# Designing a nanobody against a lactose/cellobiose PTS subunit

The target is the PTS lactose/cellobiose transporter subunit IIA from Lactobacillaceae.

Target sequence: MDNADLEKQFNLISLAGTAKSLAYDAINKAADGDYDGAKEDLKQSDEILGKTHDIQVGDIQDLVNGDDSKKINLIDVHAQDHLMSAIEVRNLSEIIINMYQKLRSENKHE

Starting nanobody, numbered sequentially along the chain: DVQLQESGGGLVQAGGSLRLSCAASGSIDSLQIMGWWRQAPGKEREFVARITNGGSTGLADSVKGRFTISIDSAENTLALQMNRLKPEDTAVYYCFAINERVYWGQGTQVTVSS

A model of the two together, with the target as the first chain:
């Protein structure tokens, strides 16, 4: 329980939460017809999620190199729950955005 | 490196208002996102609000309509205006900023008495 481990957990959770917030915003923008803004929010969400991936890849490489302290750090199950939730929301938001676009184009006859 | 310093916390009655500030200094030109997280006693930290460098804002459902996030570019200061405060808003509020790294402030205590 040192400060570097706590900072890393905070970083992962905050990146996950930020990515999720952007994905929710993308849905709201799509609902308002702002598909360009929605796609921009989704792109930023992906960039933020990419930062979490870089952190996690470093941990796996340390474990492979025989640093047993990283086995314990990989038990950051709580941070993984936040990340998994953010990834699912991001993926669902893309589907929902596409649905709004499709529904809008189908209603052109009215 | 980026340094973040929060201020504006304190004790306030339910229904009252507070304005938190977060002064950013150092290599701040590359910051993409700034925002606030909070941690109540015995609870996990939770997202409150963020603002992108393009000005897009996002707030947690629990604070929508009550809190407003903004940036004063002349002062390089992030602000969180908190209105209609409730006891459940009691927490340590942390400023955060993101570029290639994630940066955190030290936190400021907000206490809302009933």
């Amino acid at each position: 329980m040192d400060n570097a481990d706590l900072e890393k957990q905070f970083n992962l959770i905050s990146l996950a939460g930020t990515a999720k917030s952007l994905a929710y915003d993308a849905i709201n923008k799509a609902a308002d017809g702002d598909y360009d803004g929605a796609k921009e929010d989704l792109k930023q969400s992906d960039e933020i999620l990419g930062k979490t991936h870089d952190i996690q890849v470093g941990d796996i490489q340390d474990l492979v190199n025989g640093d047993d302290s990283k086995k314990i750090n990989l038990i950051d199950v709580h941070a993984q729950d936040h990340l998994m939730s953010a990834i699912e929301v991001r993926n669902l938001s893309e589907i929902i955005i596409n649905m709004y676009q499709k529904l809008r184009s189908e209603n052109k006859h009215e | 490196d980026v340094q973040l310093q929060e201020s504006g916390g304190g004790l306030v009655q339910a229904g009252g208002s507070l304005r938190l500030s977060c002064a950013a200094s150092g290599s701040i030109d590359s910051l993409q996102i700034m925002g606030w997280w909070r941690q109540a006693p015995g609870k996990e930290r939770e997202f409150v609000a963020r603002i992108t460098n393009g000005g897009s804002t996002g707030l947690a459902d629990s604070v929508k309509g009550r809190f407003t996030i903004s940036i004063d570019s002349a002062e390089n200061t992030l602000a969180l205006q908190m209105n209609r405060l409730k006891p459940e808003d009691t927490a340590v509020y942390y400023c955060f900023a993101i570029n290639e790294r994630v940066y955190w402030g030290q936190g400021t205590q907000v206490t809302v008495s009933s």

Every structure and outcome here is a computed prediction, and none has been measured in the lab.

## CDR1 and its neighbors

Trial 1. What happens when the nanobody takes R50F in CDR2 together with F96T in CDR3?

Result: The pair is predicted to destabilize the complex. In the parent (the best design so far, here the starting one), R50 forms a salt bridge with target D25, hydrogen bonds to S21 and lies against L22, while F96 only grazes target T18. The variant cannot be docked with confidence. Phenylalanine offers neither arginine's charge nor its hydrogen bonds, which makes R50F a likely culprit, but the mutations arrive together and neither can be blamed alone.

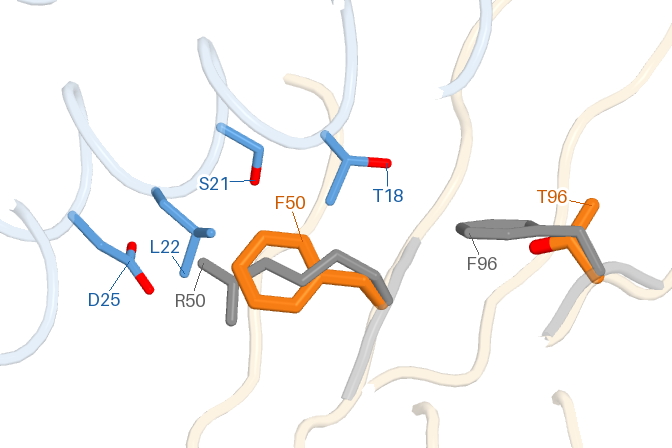
R50F and F96T, laid onto the parent's pose near target T18, S21, L22 and D25, with old side chains in gray, new ones in orange and target residues in blue. Each close-up shows one of several predicted models, with close polar atoms joined by dashes; the text follows the consensus of the predictions, so the two can differ.

Trial 2. How does the nanobody respond to I33L in CDR1?

Result: It ranks worse than the parent. I33 rests against target T18 and I48, and with leucine there is no reliable pose. The two side chains are equal in size and similarly hydrophobic, so the difference probably lies in shape: isoleucine branches next to the backbone, leucine one carbon farther out.

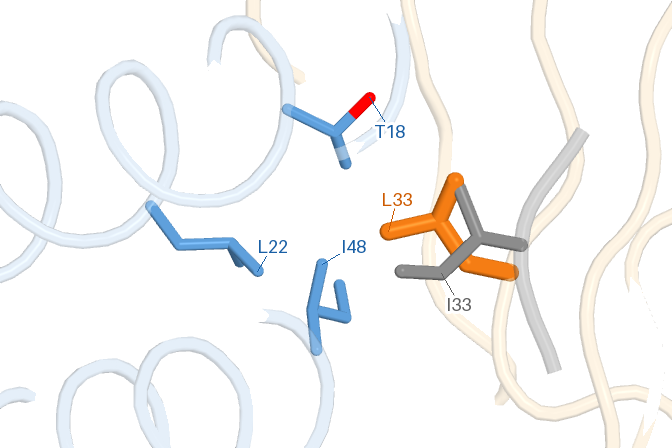
I33L beside target T18, L22 and I48.

Trial 3. And what about I33V at the same position?

Result: The calculation favors valine, and this design becomes the parent. V33 keeps the contact with target T18 but no longer reaches I48. Valine shares isoleucine's early branch and leucine does not, which suggests that a compact, beta-branched side chain suits this spot. The contacts alone do not explain why the shorter one wins.

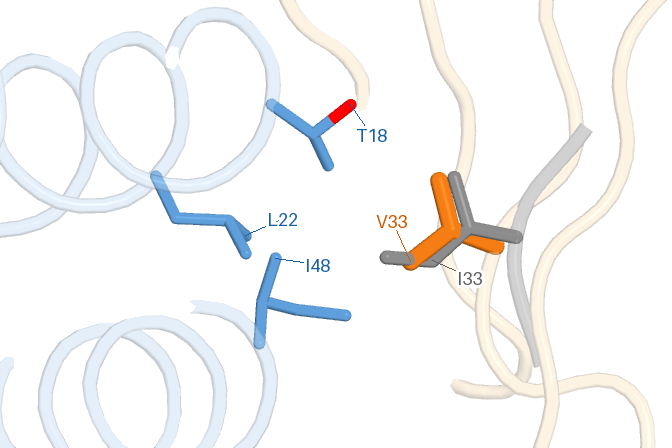
I33V with target T18, L22 and I48.

## The CDR2 and CDR3 contact patches

Trial 4. What does R50Y do in CDR2?

Result: It is predicted to weaken binding sharply. In this parent, R50 hydrogen bonds to both the side chain and the backbone of target S21, leans on S21 and L22, and pairs with D25. The tyrosine variant has no dependable pose. Its hydroxyl can hydrogen bond, but an uncharged ring cannot form the salt bridge, a plausible reason for the drop.

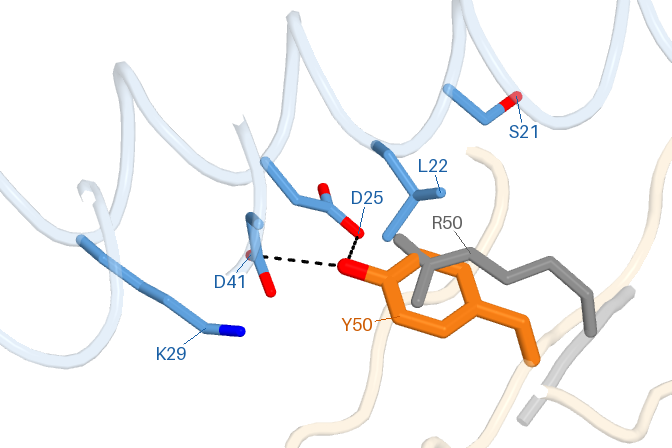
R50Y among target S21, L22, D25, K29 and D41.

Trial 5. How do T52S in CDR2 and I98L in CDR3 fare together?

Result: They rank far worse. The parent's T52 touches target Q44, and its I98 nestles among target L15, T18, I48 and the long side chain of K51. The variant's placement is too uncertain to read contacts from. Both mutations look conservative, yet each removes a beta branch and could loosen a close fit. This trial cannot separate their effects.

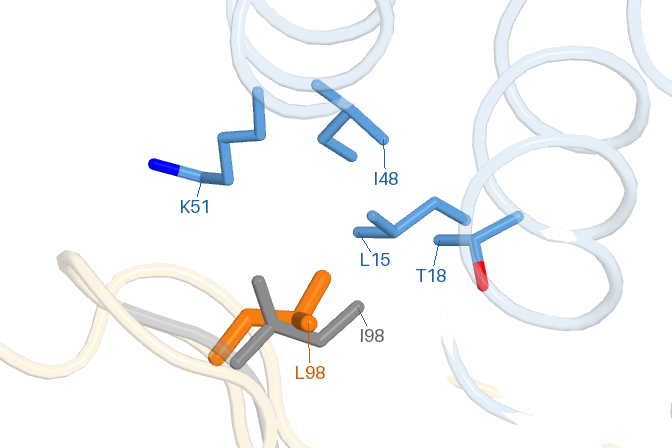
I98L with target L15, T18, I48 and K51.

Trial 6. What is the effect of V102S in CDR3?

Result: The calculation strongly disfavors it. V102 sits against target N11 and L15, and the serine variant finds no convincing position on the target. Serine is smaller and polar, so it is probably a poor cover for the hydrocarbon surface of a leucine.

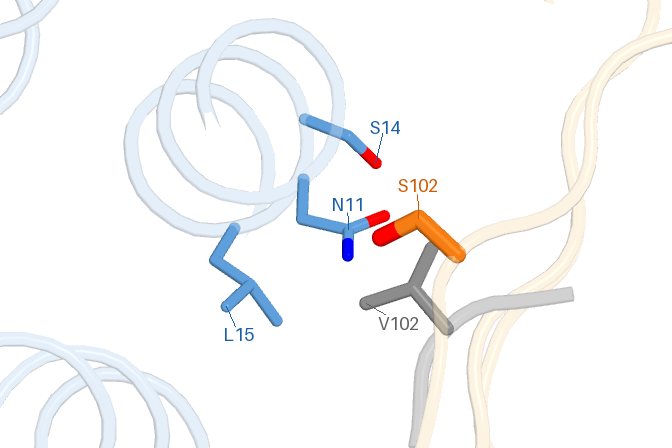
V102S next to target N11, S14 and L15.

Trial 7. How does G58L, in CDR2, compare with the parent?

Result: It is predicted to destabilize the complex greatly. G58 makes only a glancing contact with target S21, and with leucine the pose becomes unreliable. A light contact need not mean spare room: the target may pass too close for a side chain, or the nanobody's backbone may need glycine's flexibility.

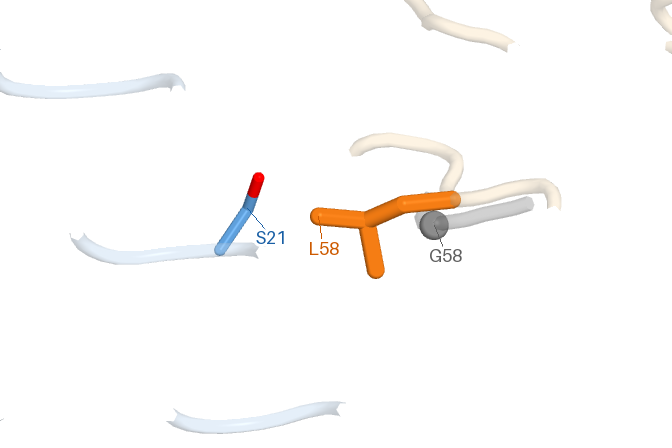
G58L near target S21.

Trial 8. What comes of combining R50Q and G58D in CDR2?

Result: This pair is predicted to impair binding severely. The parent's R50 engages target S21, L22 and D25, with G58 just brushing S21, whereas the variant yields no trustworthy complex. Removing a positive charge and adding a negative one near the acidic target D25 could well be unfavorable. Both positions also fare badly when mutated alone, so either mutation might be enough.

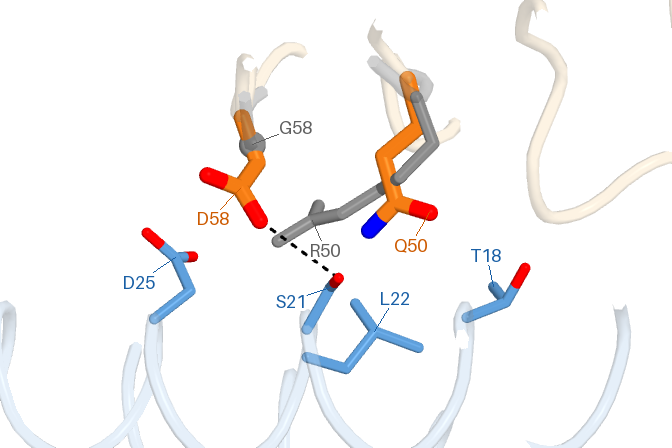
R50Q and G58D with target T18, S21, L22 and D25.

## Around the rim of the interface

Trial 9. What happens with M34V in CDR1 plus T57K in CDR2?

Result: The design ranks far better, and both mutations carry forward into the new parent. Position 34 has no consistent contact with the target before or after, and position 57 only skims target D25 as either threonine or lysine.

The contacts change elsewhere. The nanobody's framework E44 gains a hydrogen bond to target H82, and its S56 trades a hydrogen bond to target D25 for one to D41. V34 might alter how the nanobody's core supports its loops, and K57 adds positive charge near an acidic patch, though it forms no salt bridge. Both ideas are inferences, and the gain belongs to the pair.

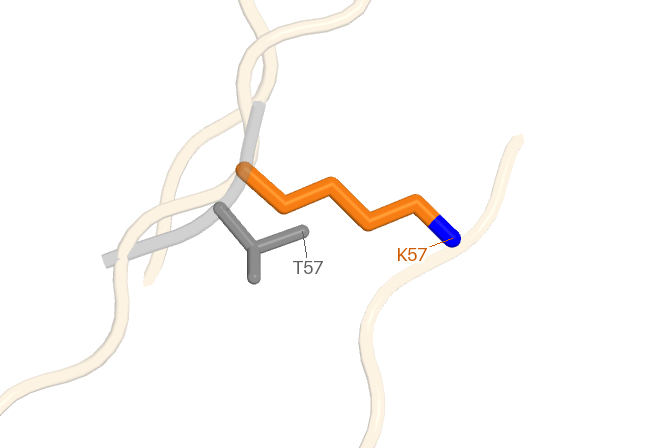
T57K, with no target residue close enough to be drawn.

Trial 10. What does S56Y do to this CDR2 loop?

Result: The calculation disfavors it by a wide margin. S56 hydrogen bonds to target K29 and D41, and the tyrosine variant cannot be placed with any certainty. Tyrosine also has a hydroxyl, but holds it much farther from the backbone on a bulky ring, probably beyond where these partners can use it.

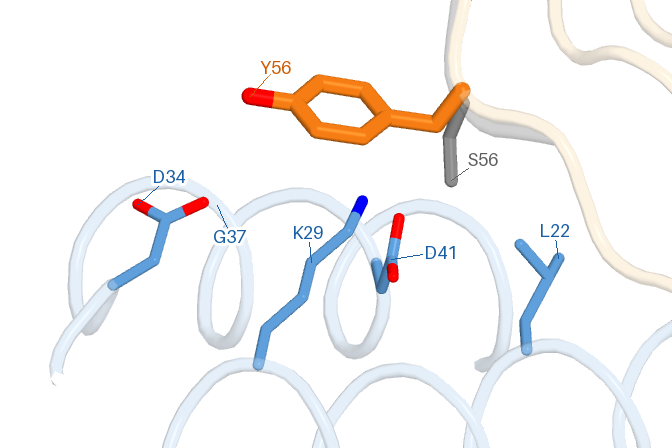
S56Y laid onto the parent's pose, with target L22, K29, D34, G37 and D41.

Trial 11. How does N99S play out in CDR3?

Result: It ranks about level with the parent, which is retained. N99 hydrogen bonds to target K51 through its backbone, and S99 does the same, which may explain why the side chain matters little here. The nanobody's Q32 loses a hydrogen bond to target K51 and its I98 slips off target I48, at no clear cost.

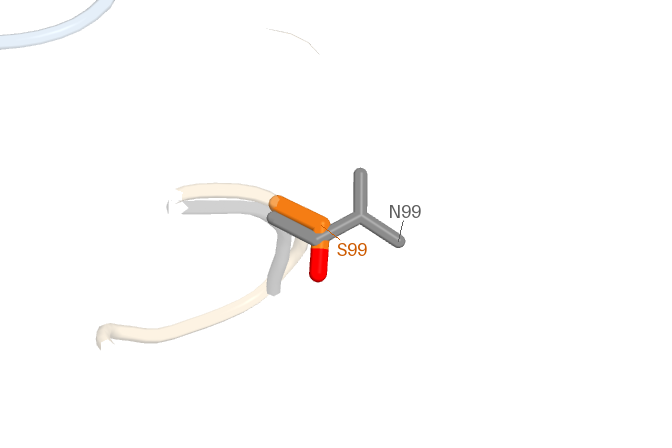
N99S, shown without target residues because none lies close enough.

Trial 12. What about G58A, back in CDR2?

Result: Alanine is predicted to weaken binding. G58 lightly touches target S21 and D25, while A58 has no lasting contact. The nanobody's F47 comes away from target S21, its Q32 loses the bond to target K51, and its S56 exchanges target K29 for D25. That even a methyl group brings these shifts suggests, as leucine did, that this position is best left without a side chain.

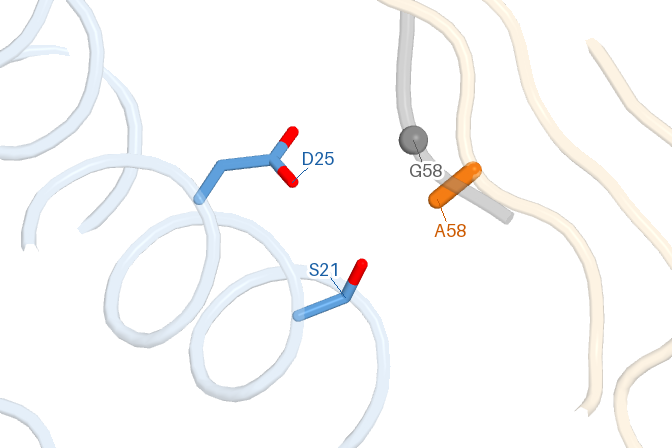
G58A near target S21 and D25.

## CDR3 and CDR2 along the target's helices

Trial 13. What is the effect of F96H at the base of CDR3?

Result: Histidine is predicted to stabilize the complex, and it joins the parent. F96 made only faint contact with target T18, whereas H96 lies against target S14 and hydrogen bonds to it. Histidine keeps a flat ring but adds nitrogens that can pair with a serine hydroxyl, which likely accounts for the gain.

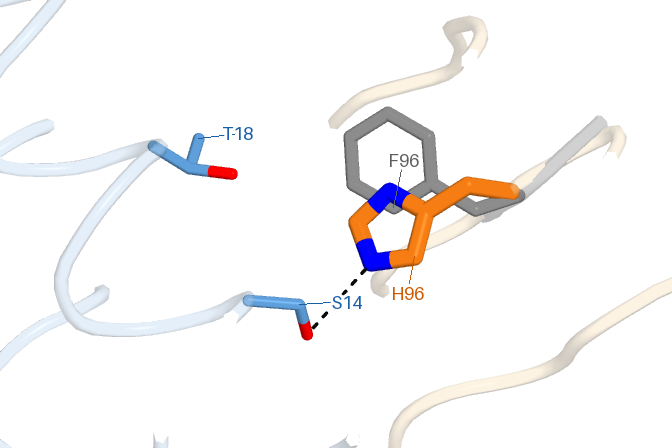
F96H with target S14 and T18.

Trial 14. How does V102G fare in CDR3?

Result: The mutation ranks worse. Valine covers target N11 and L15, but glycine loses L15 and hardly reaches N11. As with serine, the likely cost is the loss of nonpolar contact, and glycine may also make the loop more flexible.

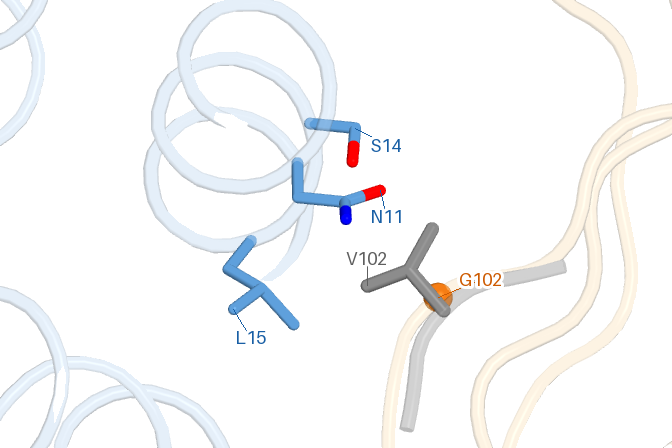
V102G beside target N11, S14 and L15.

Trial 15. What does G54Y do in the CDR2 turn?

Result: Predicted binding is essentially unchanged, so the parent keeps glycine. G54 just brushes target Q44, while Y54 lies against target E40 and Q44 and hydrogen bonds to D41. Meanwhile, the nanobody's R50 loses its bond to the backbone of target S21, and its N53 loses one to target Q44. The gains and losses may cancel, a reminder that new contacts at one residue need not improve the whole design.

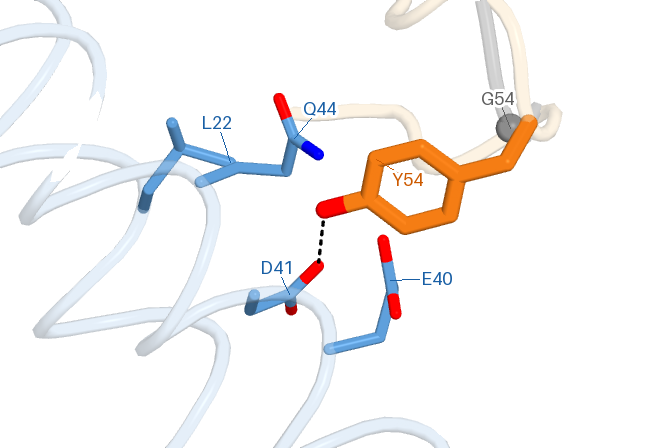
G54Y with target L22, E40, D41 and Q44.

Trial 16. How does R50Y behave in the current parent, which has added M34V, T57K and F96H since trial 4?

Result: It is again predicted to impair binding, though less severely. This time there is a pose to inspect. Y50 still rests on target S21 and L22, but arginine's hydrogen bonding to S21 and its salt bridge with D25 are gone. The nanobody's T52 gains a hydrogen bond to target Q44 as its Q32 loses one, and framework W37 and F47 come away from target G17 and S21, respectively. Filling the space is apparently no substitute for arginine's polar chemistry.

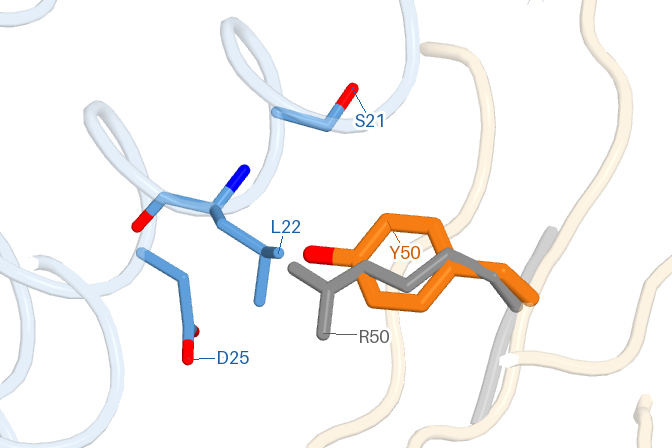
R50Y with target S21, L22 and D25.

Trial 17. What happens with V102Y in CDR3?

Result: The variant ranks far below the parent. Y102 touches target N11 and L15 just as valine does, but the nanobody's H96 loses its packing against target S14, and its I98 no longer contacts target L15. The large ring probably displaces its neighbors. With serine and glycine also disfavored, this position seems to need a nonpolar side chain of modest size.

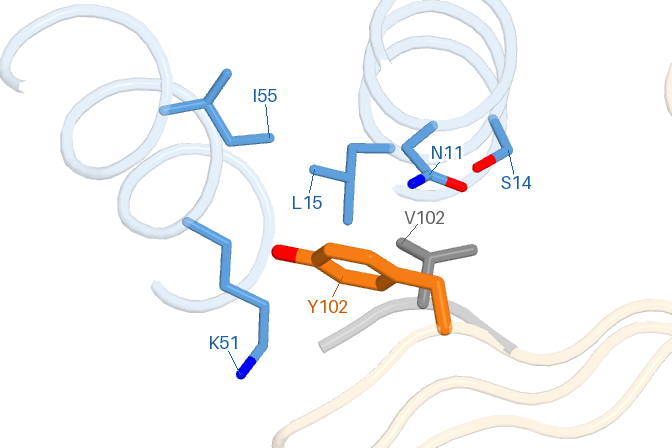
V102Y among target N11, S14, L15, K51 and I55.

## What the target wants

The best design overall comes from trial 13 and carries I33V, M34V, T57K and F96H. It ranks far better than the starting nanobody, and its interface is predicted with confidence.

Final sequence: DVQLQESGGGLVQAGGSLRLSCAASGSIDSLQVVGWWRQAPGKEREFVARITNGGSKGLADSVKGRFTISIDSAENTLALQMNRLKPEDTAVYYCHAINERVYWGQGTQVTVSS

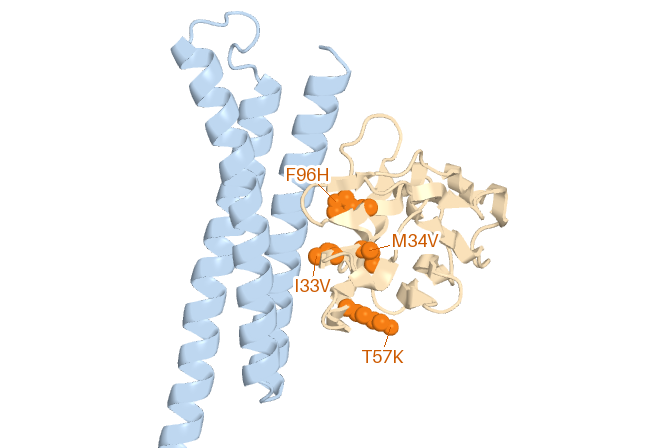
The whole final complex, with the target in pale blue, the nanobody in pale orange and the side chains that differ from the start as orange spheres.

The predictions favor compact hydrophobic side chains over the target's N11, L15, T18 and I48: valine at nanobody positions 33 and 102, and isoleucine at 98, although that position was changed only as part of a pair. They also favor polar groups matched to specific partners, namely R50 for target S21 and D25, the short S56 for target K29 and D41, and H96 for target S14. V34 and K57 are favored as a pair, despite making little direct contact.

The nanobody's framework supplies much of the remaining modelled interface. W37, R45, F47 and W104 cover the target helix from F10 to S21, and E44 hydrogen bonds to target H78 and H82, but no trial tests these residues.

In the nanobody, the calculation argues against losing the arginine at 50, adding a side chain at 58, placing leucine at 33 or a bulky ring at 56, and making 102 either smaller or much larger. It tolerates serine at 99 and tyrosine at 54, with no predicted benefit from either.